# Antibody changes against a helix-turn-helix protein

Target, a helix-turn-helix protein from Pseudomonadota: MEYDKDEFDNVTIPFEVVKIKLEQNINSLGAWRIYRNLSQQEVAEKTGLSQSAISQAERKGNRPQKRTREKLAKIYGCTPEQLAV

Starting antibody Fv: VH: QVQLLESGGKLVKPGGSLRLSCAASGFTFSDYIMIWIRQAPGKGLEWISYINKGGFNKIYADSLMGRFTISRDNAKNSLYLQMNSLRTEDTAVYYCARRSRIYDEYDYSLYMLDHWGQGTLVTVSS VL: DIVMTQSPLSLPVTPGEPASISCRSSQSLPEIYGYTFVEWYLQKPGQSPQLLIYLASKRFSGVPDRFSGSGSGTDFTLKISRVEAEDAGVYYCMQTLKLPYTFGGGTKVEIK

Predicted complex (target, then binder):
């Protein structure tokens, strides 16, 4: 049984984002935010979400919704697919 | 020339508080992740805390969470460790270190703790 | 937490002879883009630690070429091809793959 490699095989992730994910045991949303040198408060202000909502969305194991990934991808200057891996 | 200089270590009683400083010079301090490491007398090295460039991503060894606070002032090129509710097992030399990033020939970021301060001794004793 | 276990604890060496120090991690340290996140440090008597090796095998700037690092997975080695008097001190390995960063217990190299 093969999965569809094309959807994610072309996604490139900066080395530093991968390192932050592993080092801090957080998901891609948190790793990209730290990579872009943004605080959770700054992201909360840009999104209209609370800081606690941002913190919860960044927990490892959470699967952020596509709409959330699209909104954050604009802020982080990346693609929604880069936030799913 | 890169320099890191810790200060503020002294004798304190159990339950007391103490603030350590680490003065940085010879590099752009705000570009670097900073780390505190300690070494109890006659013992090995223990990582205790981490702070990112912007000062908002702070990580602590589990046993120290809630008692110690790392902070930085990028305008003053200074790193701090606020230590509260001190215990005798906190007796150690405290080092600050920077985490450097360089790029290899393939443009990958390489990380290392390339510079450490001289250390400052904290003694917690009755 | 990843535990790093060093051996030997003490290593007396005659000047000019080789030395080998082992570090073993409690779990495999996967490579990220071919790099292994292990560092080696020397703490000379009365001094702070100084970086020797990063990414398991790369010598830090200014470190003599008699020092070399190797290993992958769970087993890592620091070698000194010909020990000199200034090499005396305590050697530490450290993993930087995951927080908390963890050090080995140290290997004291003594010149006989």

The site spans the target's helical residues F15, E16, V18, K19, L22, E23, Q24, R33 and I34, and loop residues I13, P14, N37, L38 and S39. Antibody residues are marked heavy-chain or light-chain and numbered sequentially along each chain; unmarked residues belong to the target.

Nothing here has been tested in a laboratory: all structures and binding effects are computed. Each mutant is compared with the parent sequence, the best design so far.

## 1. Heavy-chain N57H

Problem: Characterise the predicted binding outcome of heavy-chain N57H.

Solution: Impaired binding is predicted. In CDR-H2, the asparagine hydrogen-bonds to Q24 and rests against I34. The mutant cannot be placed reliably on the target, but histidine's larger ring may fit this polar contact poorly.

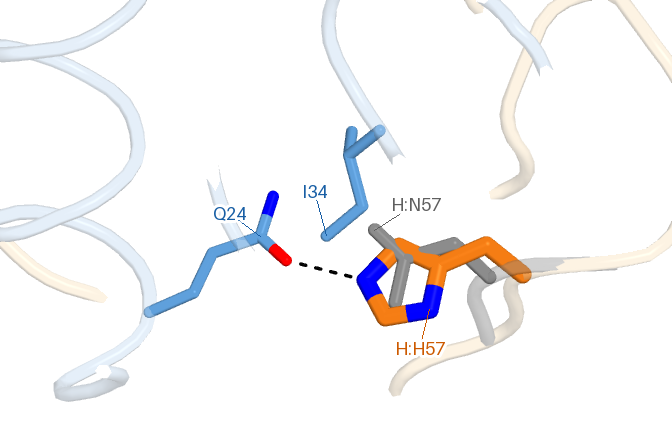
Heavy-chain N57H beside Q24 and I34, with the old side chain gray, the new one orange and target residues blue. Throughout, dashed lines are the polar contacts of just the one model drawn; only those that persist from model to model count as bonds in the text.

## 2. Heavy-chain F56L

Problem: Is heavy-chain F56L expected to let the binder engage the target more strongly?

Solution: No, less strongly. This CDR-H2 phenylalanine lies against N37, L38 and S39. Leucine's contacts are uncertain, but although still hydrophobic, it probably covers that loop less well than a flat ring.

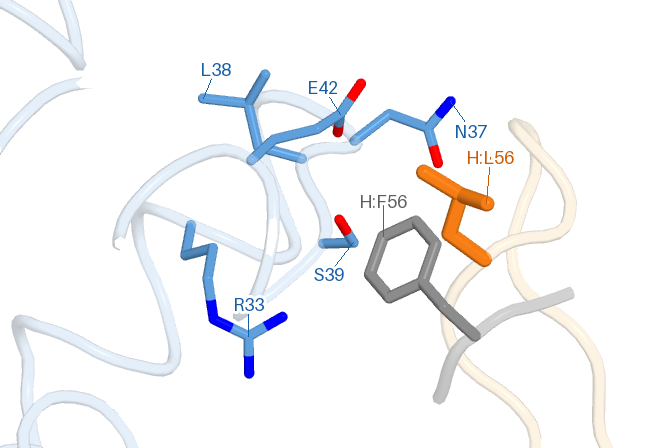
Heavy-chain F56L with R33, N37, L38, S39 and E42.

## 3. Heavy-chain N57S

Problem: How would you characterise the modelled impact of heavy-chain N57S on the bound state?

Solution: The bound state is destabilised in the model, and its geometry is unclear. Serine can hydrogen-bond but may be too short to reach Q24 and I34. With larger and smaller replacements both losing ground, asparagine's length and amide seem well matched here.

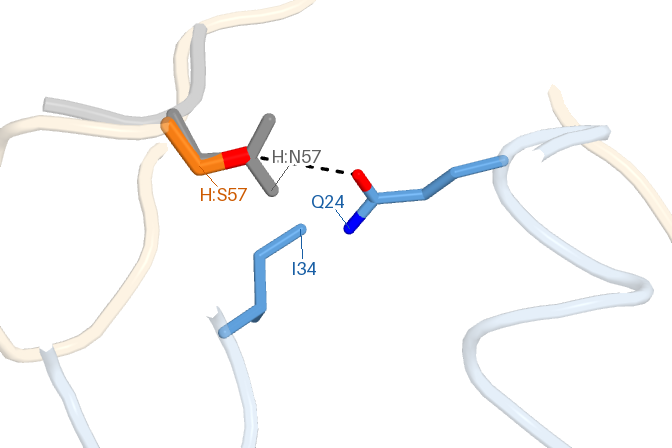
Heavy-chain N57S with Q24 and I34.

## 4. Heavy-chain Y50R

Problem: Is heavy-chain Y50R predicted to strengthen or weaken the complex?

Solution: It weakens the predicted complex greatly. This CDR-H2 tyrosine only grazes E23 and Q24. Arginine could in principle pair with the acidic E23, yet no dependable binding arrangement emerges.

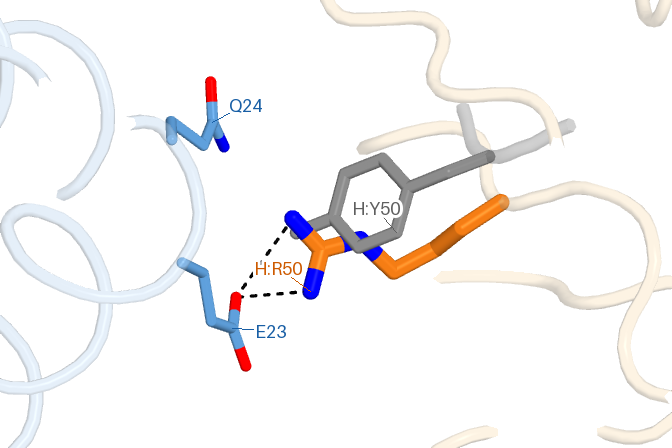
Heavy-chain Y50R with E23 and Q24.

## 5. Light-chain L97F

Problem: Characterise the computed binding outcome of light-chain L97F.

Solution: Binding is computed to be impaired. The CDR-L3 leucine makes only glancing contact with K19, L22 and E23. The mutant's position is unresolved, though a bulkier ring might crowd the loop.

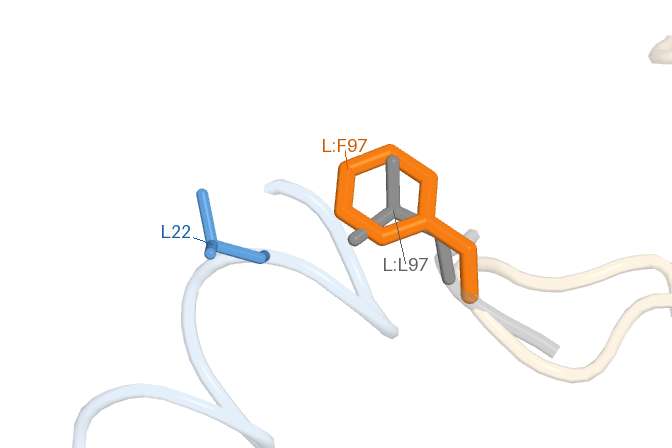
Light-chain L97F with L22.

## 6. Light-chain Y101R

Problem: Will light-chain Y101R let the binder engage the target more strongly in the model?

Solution: No, far less strongly, the model suggests. This CDR-L3 tyrosine both hydrogen-bonds to E23 and lies against it. With arginine, the docking is uncertain. A flexible positive charge apparently cannot replace a rigid ring that positions a hydroxyl.

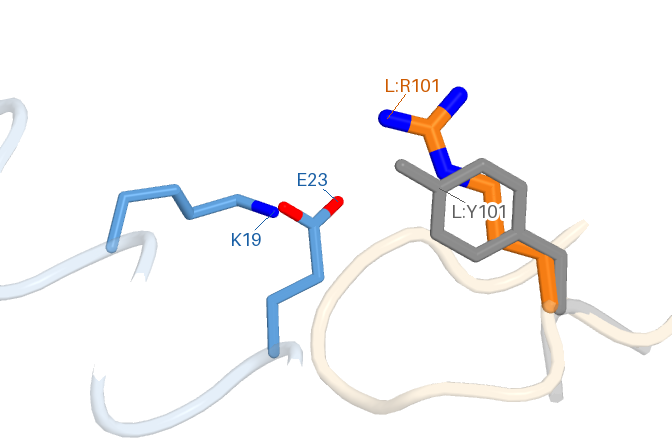
Light-chain Y101R laid onto the parent's pose, with K19 and E23.

## 7. Heavy-chain Y50K

Problem: How would you characterise the predicted impact of heavy-chain Y50K on the bound state?

Solution: The predicted bound state is greatly destabilised. Tyrosine's light touch on E23 and Q24 gives way to no trustworthy arrangement. As with arginine, a nearby acid is not enough to make a positive charge useful.

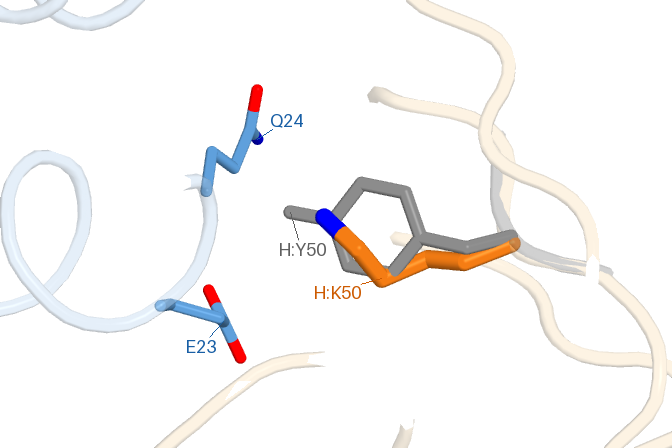
Heavy-chain Y50K laid onto the parent's pose, with E23 and Q24.

## 8. Light-chain L97P

Problem: Does light-chain L97P strengthen or weaken the modelled complex?

Solution: It weakens the modelled complex greatly, leaving its geometry in doubt. The leucine sits between light-chain T96 and L99, whose backbones hydrogen-bond to K19 and E23 respectively. Proline restricts backbone shape and could distort this stretch.

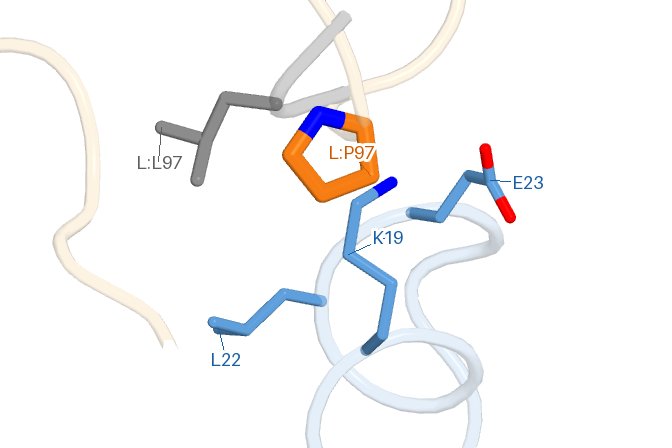
Light-chain L97P laid onto the parent's pose, with K19, L22 and E23.

## 9. Heavy-chain Y50W

Problem: Characterise the expected binding outcome of heavy-chain Y50W.

Solution: Severely impaired binding is expected, again without a reliable placement. Tryptophan is neutral and aromatic, so charge alone cannot explain the losses here. The faint contacts with E23 and Q24 explain little; tyrosine's particular shape may support the surrounding loops.

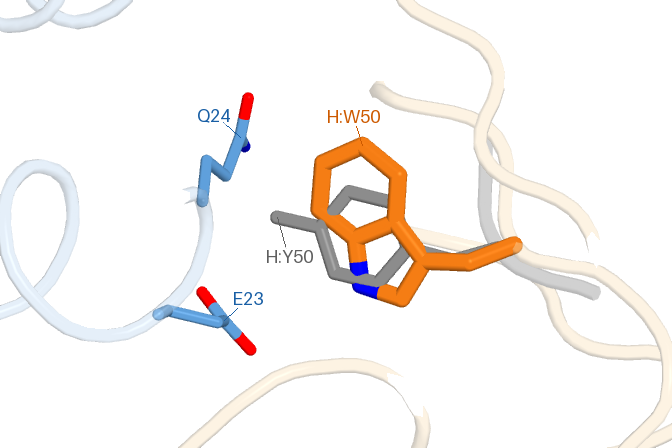
Heavy-chain Y50W with E23 and Q24.

## 10. Light-chain L97K

Problem: Is light-chain L97K predicted to let the binder engage the target more strongly?

Solution: No, far less strongly. Lysine's contacts cannot be established, though its charge may sit badly near K19 and L22. Since phenylalanine and proline also lose ground, leucine probably offers a fit that helps hold CDR-L3 in shape.

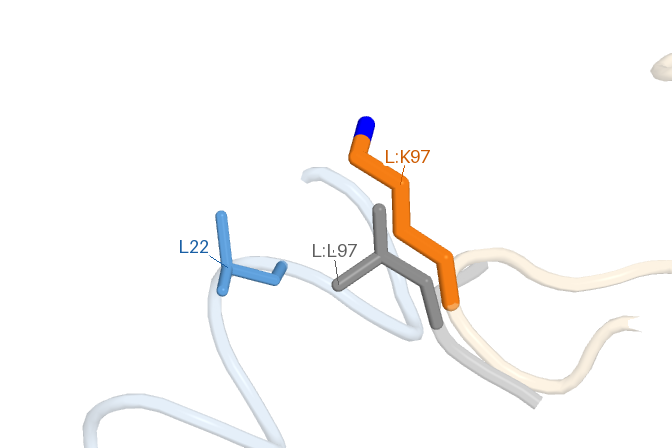
Light-chain L97K with L22.

## 11. Heavy-chain G54Y

Problem: How would you characterise the computed impact of heavy-chain G54Y on the bound state?

Solution: Its computed stability is essentially unaltered. The CDR-H2 glycine brushes N37, whereas tyrosine settles against it. Light-chain I32 gains contact with V18, but heavy-chain N57 loses I34, so the effects may cancel. The parent sequence stays.

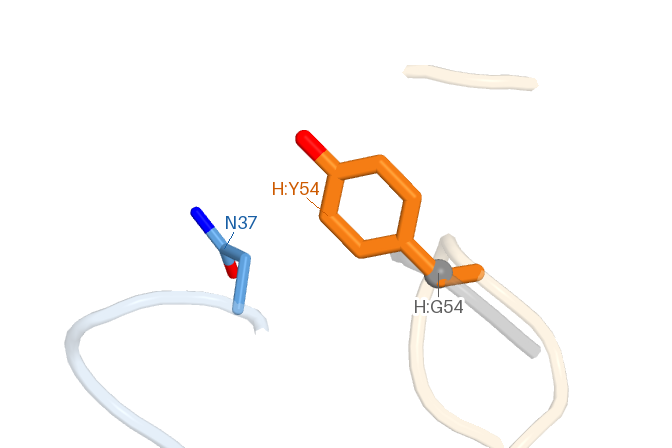
Heavy-chain G54Y with N37.

## 12. Heavy-chain R101I

Problem: Is heavy-chain R101I expected to strengthen or weaken the complex?

Solution: It is expected to strengthen it. The CDR-H3 arginine forms a salt bridge with E16, while isoleucine has no lasting target contact. Elsewhere, the heavy-chain G54 backbone gains a hydrogen bond to N37, and light-chain I32 meets V18. Exposed salt bridges often contribute little, and giving this one up may let the antibody seat better. The mutant becomes the parent sequence.

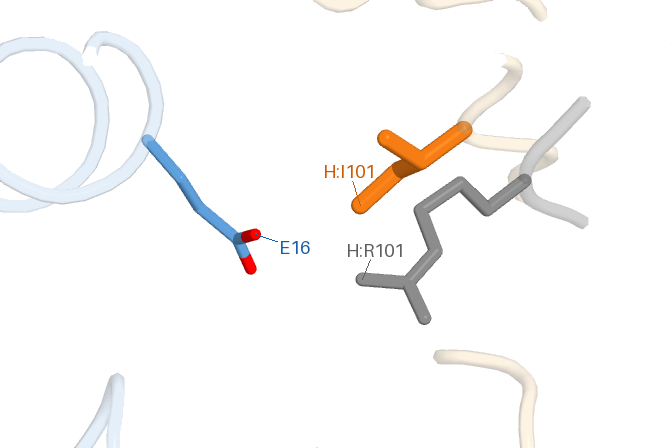
Heavy-chain R101I with E16.

## 13. Heavy-chain M112A

Problem: Characterise the predicted binding outcome of heavy-chain M112A.

Solution: Improved binding is predicted. Neither methionine nor alanine at this CDR-H3 position holds a contact with the target, but light-chain Y33 now lies against V18. The benefit is presumably indirect, with the smaller side chain letting the loops adjust. This mutant, which retains heavy-chain R101I, becomes the parent sequence.

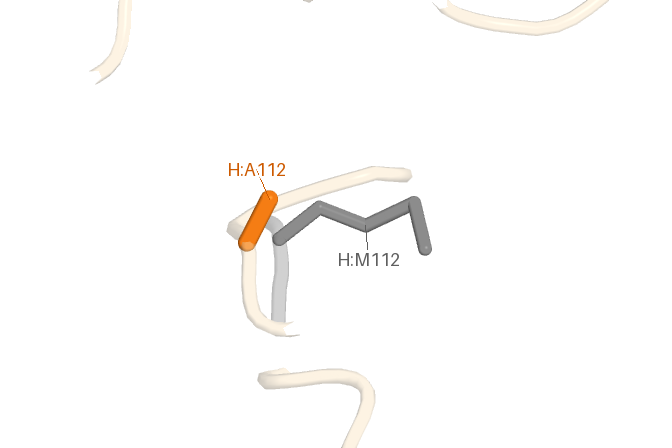
Heavy-chain M112A, with no target residue close enough to draw.

## 14. Light-chain L99M

Problem: Is light-chain L99M expected to let the binder engage the target more strongly?

Solution: No, about as strongly. Both residues rest against E23 and share a backbone-to-backbone hydrogen bond with it, which needs no particular side chain. Methionine also reaches Q24, to no clear benefit. The parent sequence stays.

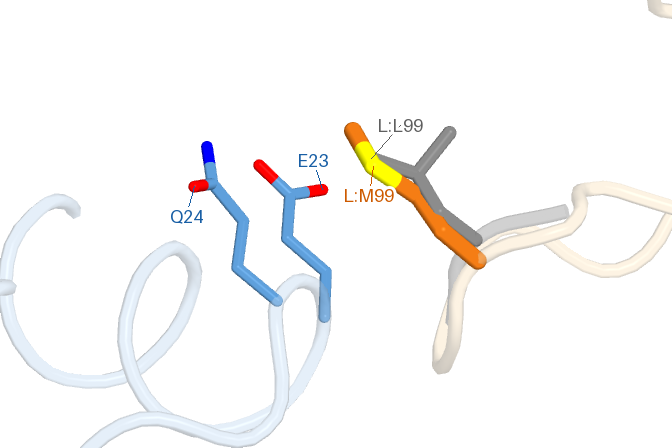
Light-chain L99M with E23 and Q24.

## 15. Heavy-chain K53G

Problem: How would you characterise the modelled impact of heavy-chain K53G on the bound state?

Solution: The modelled bound state is destabilised. Lysine and glycine alike only skim N37, but light-chain I32 loses its contact with K19. Glycine may loosen CDR-H2 and shift the antibody's seating. The change is dropped.

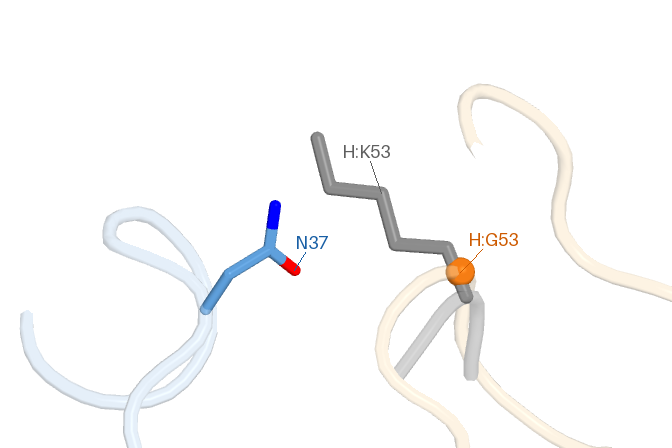
Heavy-chain K53G with N37.

## What this target wants from a binder

The best design carries heavy-chain R101I and M112A. Its predicted binding is far better than the starting antibody's, and its interface is modelled with confidence.

Final sequence: VH: QVQLLESGGKLVKPGGSLRLSCAASGFTFSDYIMIWIRQAPGKGLEWISYINKGGFNKIYADSLMGRFTISRDNAKNSLYLQMNSLRTEDTAVYYCARRSIIYDEYDYSLYALDHWGQGTLVTVSS VL: DIVMTQSPLSLPVTPGEPASISCRSSQSLPEIYGYTFVEWYLQKPGQSPQLLIYLASKRFSGVPDRFSGSGSGTDFTLKISRVEAEDAGVYYCMQTLKLPYTFGGGTKVEIK

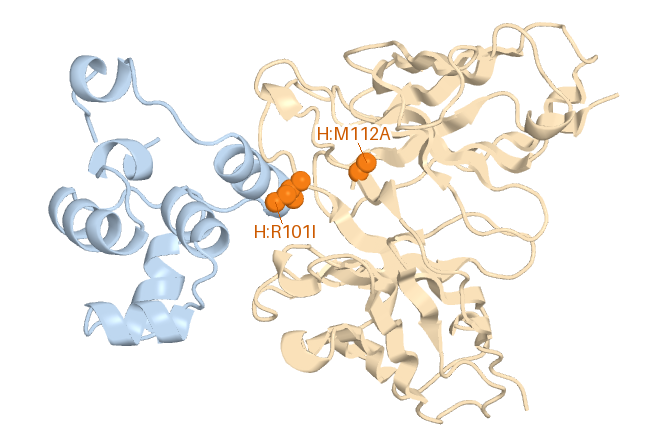
The final complex, with the target pale blue, the binder pale orange and side chains that differ from the start as orange spheres.

The predictions favor aromatic and aliphatic cover for the helical face of F15, V18, K19 and L22, supplied by light-chain I32, Y33, Y35 and F37 and heavy-chain Y111. Hydrogen bonds link light-chain Y33 to the I13 backbone, the light-chain T96 backbone to K19, and light-chain Y101 and the L99 backbone to E23. Tyrosine is preferred to arginine at light-chain 101, while leucine and methionine both serve at light-chain 99.

In CDR-H2, the predictions favor heavy-chain F56's ring against N37, L38 and S39, and heavy-chain N57's amide at Q24. Heavy-chain I59 and the G54 backbone add contacts to Q24 and N37 respectively. In CDR-H3, they favor isoleucine at heavy-chain 101 and a small alanine at 112, with no salt bridge to E16 required.

They disfavor adding positive charges simply because E23 is near, and treating lightly contacting residues as free to change: heavy-chain Y50 and K53 and light-chain L97 are predicted to outperform every replacement tried.